Mutating a nanobody against a Thermotogaceae DUF2007 domain-containing protein

The target is a DUF2007 domain-containing protein from Thermotogaceae, or a domain of it: MWKILFEQIDFTTANLIKALLEDNGVEVVIKSAKEFDPVIFGQGGMVQILVKEEDFEKAQQLLKEAQADEQNSSL

The starting nanobody, numbered sequentially along its chain, is: QVQLVESGGGLVQAGDSLRLSCAASGRTSSILTMGWFRQAPGKERERVASIFSIGGVTDYADSVKGRFTISRDNAKRTLYLQMNTLKPEDTAVYYCAANSDDGAAYWGQGTQVTVSS

Computed backbone of the complex, before any changes:
């Protein structure tokens, strides 16, 4: 079962998150916030990110750890 | 949990510069990404610029590359948009947006930017 990790997020950022999660073994689906979006950049640019239910907590933890690592390394 | 308030909009002439600010309050340490969006009358909202906290990656719409600069001051919990060489086509309501690491999205109320020729 697919679970919404991000309901509304910028498409460019969503692809960065997808790459990070997939590098760590989490399957990611990106869907348009509308049923279809003929011009992603011209339709508000917002998408949904979905992960499998069993990966939901892992995905959140990976993002929190990556963010924490950035804060510690940006002296 | 996060509140966003834009400021710095106004009426300017073509060729002028303007800097927008977005003050974040609440659980700002959880903010994973921030960005600027705009909506002109009769048009759909479009992304202007974004910044992702992981790696500090920025991205810009083609229409503003080279003219606009997004930046973030973590100490002040403020997002900026420096807009140079403004054009009448940049006229819009500008919105600040953020996503928390738990997936929640937050939007400001918007600030009007009007560029006359």

All structures and binding effects here are computed estimates, untested by experiment.

Round 1. We begin with S29->L, S53->D and I54->T in the nanobody. S29 makes a backbone hydrogen bond with target Q67, S53 grazes target Q67 and E70, and I54, in CDR2, rests against the target's helical L20, A66, Q67 and E70. The mutations greatly weaken predicted binding, and no reliable pose emerges to show why.

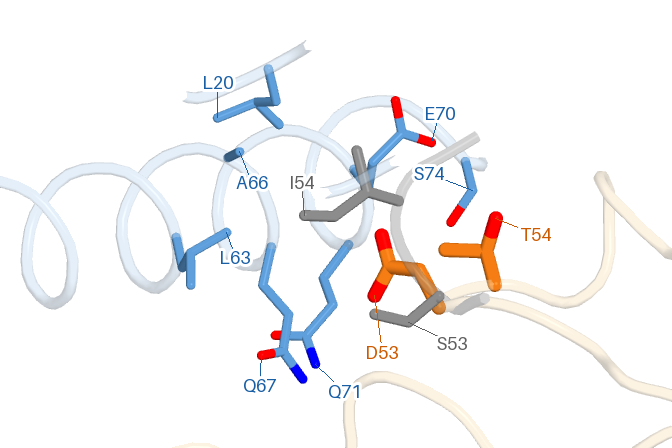
I54->T and S53->D, overlaid on the earlier pose, with old side chains in gray, new ones in orange, and target residues including L20, Q67 and E70 in blue. Throughout, dashed lines are the polar contacts of just the one model drawn; the text goes by what most predictions agree on, which may be fewer bonds.

Round 2. I54->L reshapes that same CDR2 side chain, while G103->W enlarges a CDR3 residue that skims target L5, F6 and E7. Introduced into the running best, still the starting design, they produce a large predicted loss in binding. The pose is uncertain, but tryptophan may need more room than glycine leaves.

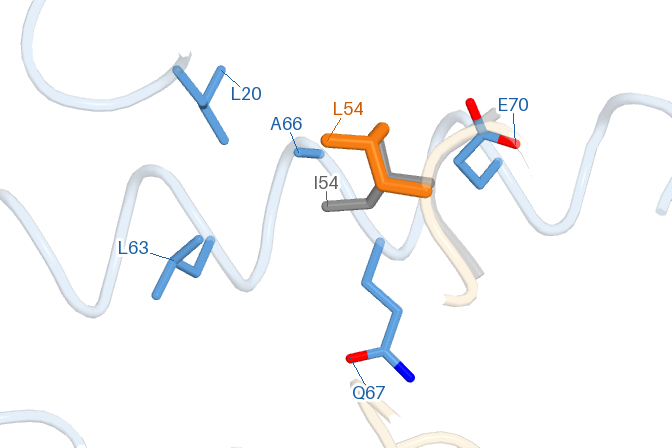
I54->L beside target L20, A66, Q67 and E70.

Round 3. Now I54->L comes with S30->D and L32->F in CDR1. S30 brushes target Q67, and L32 nestles against target F6, L63 and Q67. Upon these mutations, the complex is predicted to form far less readily. With no dependable pose, crowding by the phenylalanine ring is only a guess.

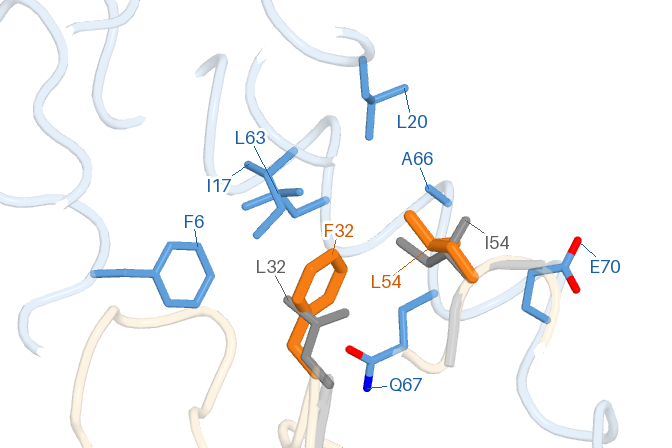
L32->F and I54->L near target F6, L20, L63 and Q67.

Round 4. Next come F52->L and D101->N. F52, in CDR2, lies on the target helix bearing T13, L16 and I17, and D101, in CDR3, meets target K64. The pair weakens predicted binding and leaves the pose unresolved. Leucine may cover this largely nonpolar surface less fully than a ring does.

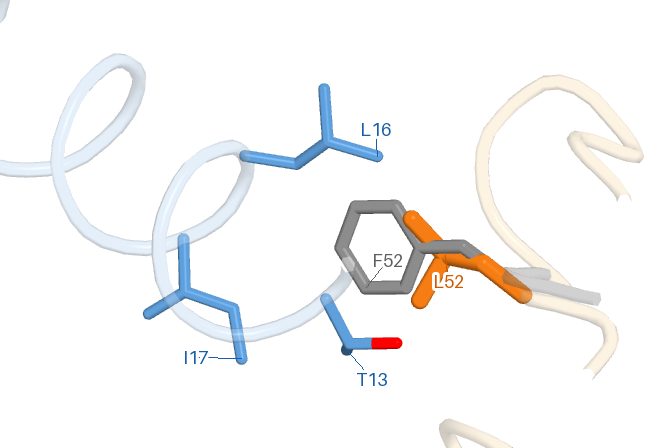
F52->L facing target T13, L16 and I17.

Round 5. Here I54->L is paired with S50->G, at a CDR2 serine in faint contact with target D10 and T13. In the running best, they produce a large computed loss in binding, without a trustworthy pose. Every variant carrying L54 has fared badly, which casts suspicion on it, though none isolates it.

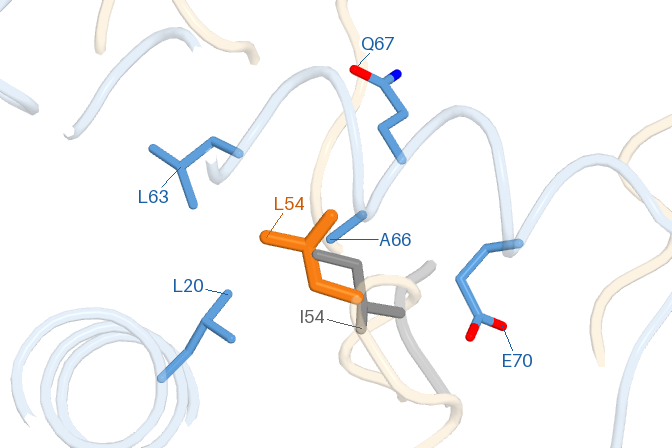
I54->L among target L20, L63, A66 and Q67.

Round 6. In CDR3 we have D101->W and A105->L. D101 leans on target K64, and A105 only just reaches target Q8. With both mutations, the modelled complex forms more readily, and this becomes the running best. W101 spans target Q60, L63 and K64, while L105 takes over target Q8 from the binder's W107. Binder L32 also gains target I17. The larger side chains probably bury more surface, though their contributions cannot be separated.

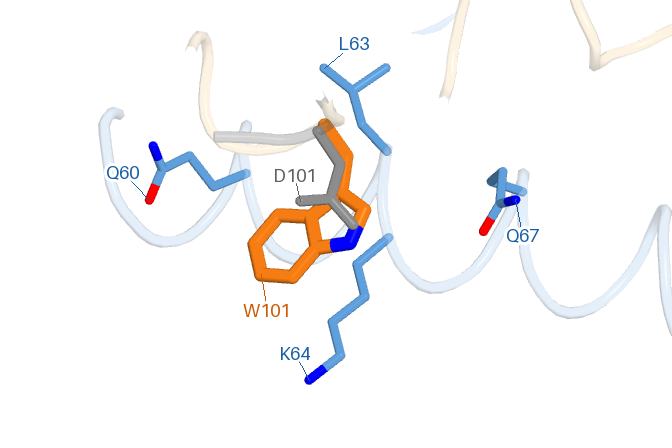
D101->W alongside target Q60, L63, K64 and Q67.

Round 7. F52->M and S53->I alter neighbors in CDR2, one lying on target T13, L16 and I17, the other at the fringe of target Q67 and E70. They sharply weaken predicted binding, and no clear pose results. Flexible methionine may be a poor substitute for a flat ring, or isoleucine may crowd the loop.

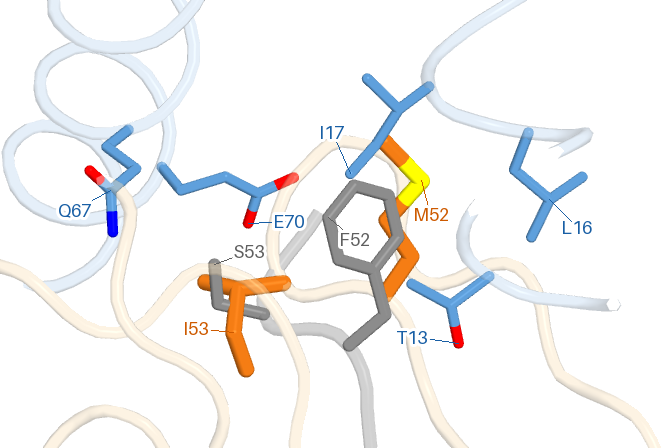
F52->M and S53->I near target T13, L16, I17 and Q67.

Round 8. F52->M returns with I31->G and G103->L. I31 forms a backbone hydrogen bond with target Q67, and G103 lightly touches target L5 and F6. Added to the running best, the three produce a steep loss in expected binding. No reliable contacts are available to explain it, though the ring at binder position 52 is again missing.

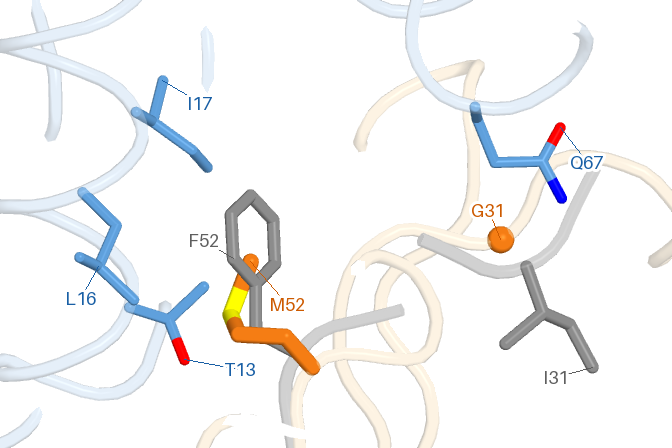
F52->M and I31->G, overlaid on the earlier pose, with target T13, L16, I17 and Q67.

Round 9. Consider L32->Q, F52->R and N99->F. L32 and F52 share target I17 among their partners, while N99, in CDR3, contacts target F6 and I9 and hydrogen-bonds to the backbone of target Q8. The mutated complex is predicted to form much less readily, and its geometry is uncertain. Polar groups on a greasy patch could be costly, as could losing the asparagine's hydrogen bond.

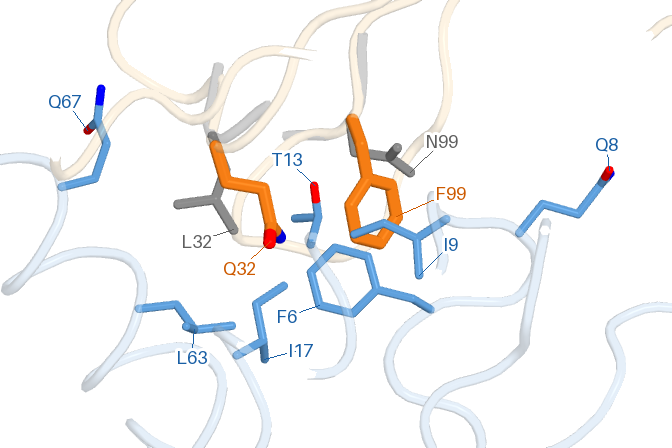
N99->F and L32->Q, overlaid on the earlier pose, with target F6, Q8, I9 and L63.

Round 10. This round combines T33->S, N99->R and D102->Q. T33, in CDR1, touches target I9 and hydrogen-bonds to target T13, N99 holds the target's Q8 backbone, and D102 makes a backbone hydrogen bond with target Q60. The set greatly weakens modelled binding and yields no credible pose. Arginine may be too long for the space asparagine occupies.

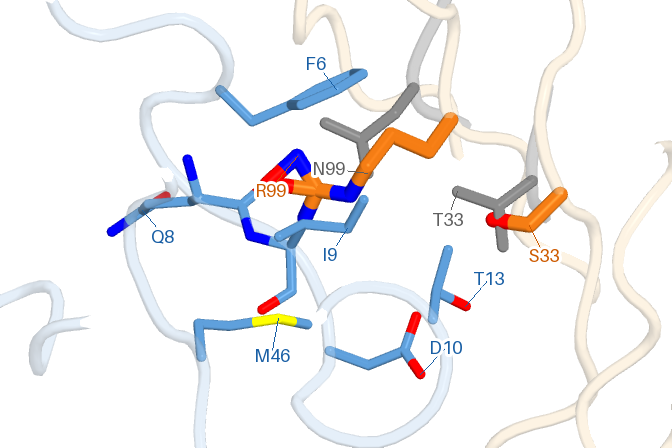
N99->R and T33->S beside target F6, Q8, I9 and T13.

Round 11. S53->G alone removes a small side chain bordering target Q67 and E70. Introduced into the running best, it produces essentially no net change in predicted binding and is not kept. G53 still grazes target E70, and the serine side chain appears to contribute little here.

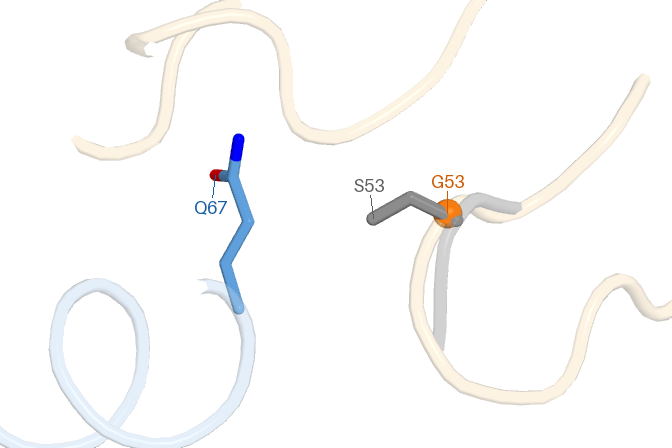
S53->G next to target Q67.

Round 12. I54->E puts a charge where isoleucine now contacts target A66 and Q67. Upon this mutation, the modelled complex forms less readily. E54 only skims target A66 and E70; binder L32 loses target F6 and Q67, and binder T33 loses target I9. A carboxylate probably prefers water to this partly nonpolar surface.

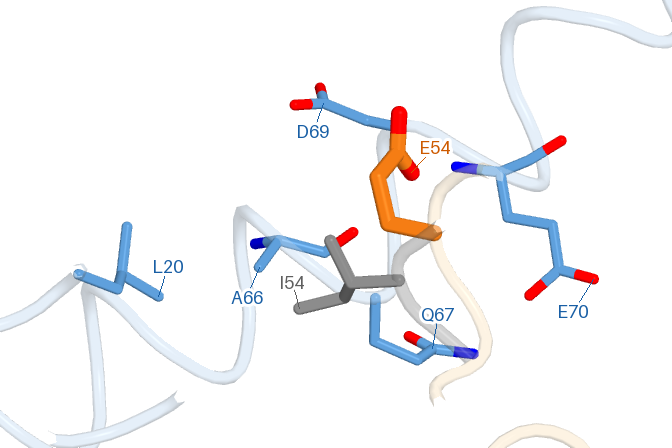
I54->E near target L20, A66, Q67 and E70.

Round 13. L32->Y and G103->V both add bulk. L32 sits among target F6, I17, L63 and Q67, and G103 brushes the target strand at L5 and F6. Together they severely weaken predicted binding. The pose is undetermined, but either site may be short of room, as the earlier aromatic at 32 and larger residues at 103 also suggest.

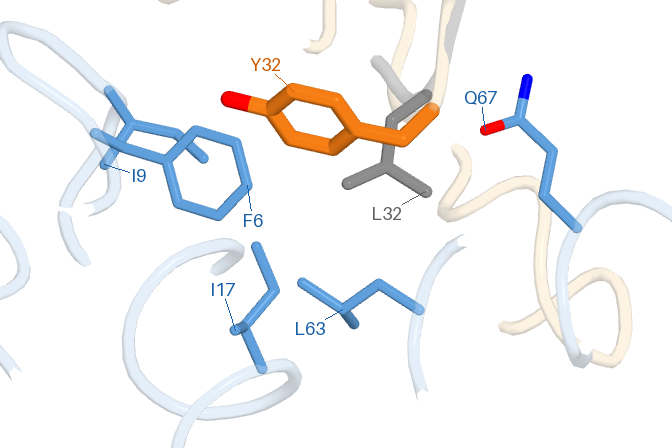
L32->Y amid target F6, I17, L63 and Q67.

Round 14. I54->P replaces the isoleucine on target A66 and Q67 with a compact ring. Placed in the running best, it produces a predicted gain in binding and is carried forward. P54 keeps target A66 but not Q67, and binder T33 loses target I9, so the contacts do not explain the gain. Proline may stiffen CDR2 in a suitable shape, which threonine, leucine and glutamate would not.

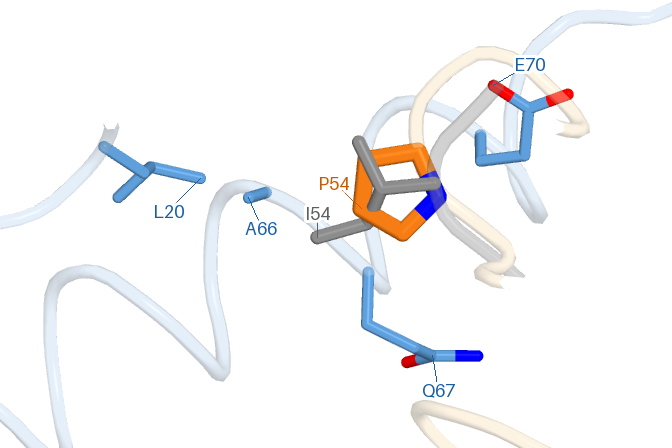
I54->P facing target L20, A66, Q67 and E70.

Round 15. Now take G56->I, D59->E and S100->L. In CDR2, G56 has no consistent partner and D59 hydrogen-bonds to target T12; in CDR3, S100 grazes target F6. With these mutations, the complex is predicted to form more readily, and all three are kept. E59 touches target T12 without the hydrogen bond, while I56 and L100 merely brush target E70 and F6, respectively. Elsewhere, binder R47 gains a salt bridge to target D10, and binder S53 and P54 settle against target Q67 and L20, though binder I31 loses its bond to Q67. The benefit may therefore be indirect, through a small shift in seating.

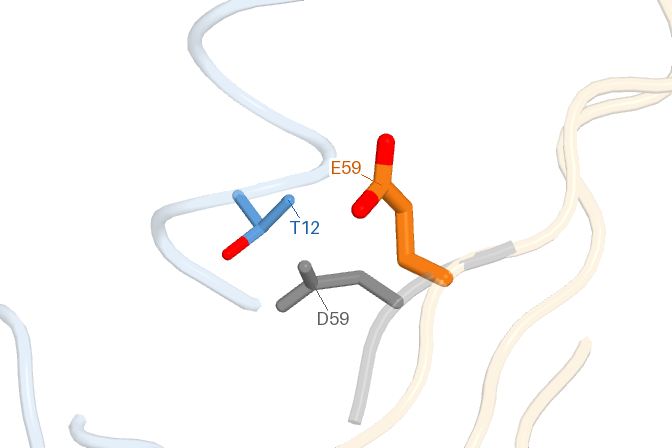
D59->E beside target T12.

Round 16. N99->D swaps an amide for a carboxylate at the residue that contacts target F6 and I9 and bonds to the target's Q8 backbone. It greatly weakens predicted binding, leaving no convincing pose. Size hardly changes, so the likely cause is a buried charge or a lost hydrogen-bond donor. Phenylalanine and arginine likewise lacked this small, neutral amide.

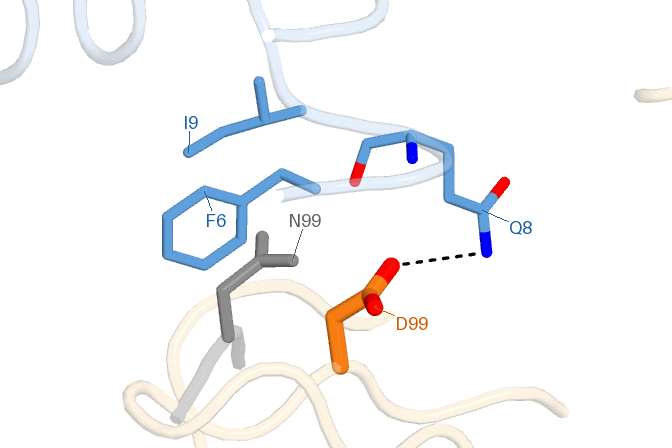
N99->D with target F6, Q8 and I9.

The best design overall carries I54->P, G56->I, D59->E, S100->L, D101->W and A105->L. It is predicted to bind far better than the start, with moderate confidence in the modelled interface.

Its sequence is: QVQLVESGGGLVQAGDSLRLSCAASGRTSSILTMGWFRQAPGKERERVASIFSPGIVTEYADSVKGRFTISRDNAKRTLYLQMNTLKPEDTAVYYCAANLWDGALYWGQGTQVTVSS

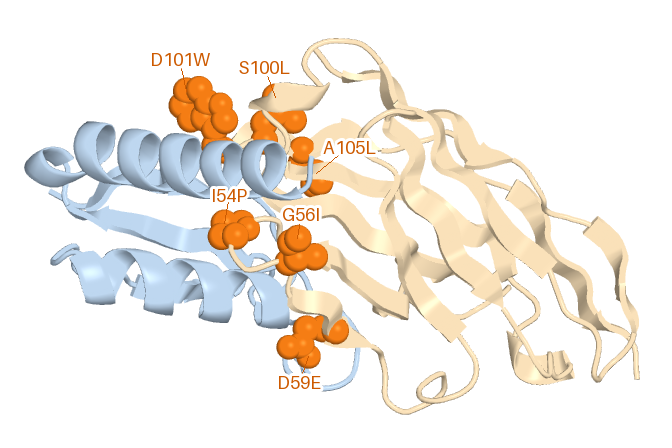
The whole final complex, with the target in pale blue, the binder in pale orange, and side chains that differ from the start as orange spheres.

So what does this target want? The predictions favor nonpolar cover for its helices: binder L32 among target F6, I17 and L63, binder F52 on target L16, I17 and L20, and binder P54 on target L20, A66 and Q67. In CDR3 they favor a small neutral amide at 99, bonded to the target's Q8 backbone, and the bulky pair W101 and L105. Polar links from binder R47, S29 and D102 to target D10, Q67 and Q60, respectively, accompany this core.

The clearest things to avoid are acidic side chains at binder positions 54 and 99. Replacing L32 or F52, putting leucine at 54 and enlarging G103 also look unfavorable, although those mutations were only ever modelled in combination with others.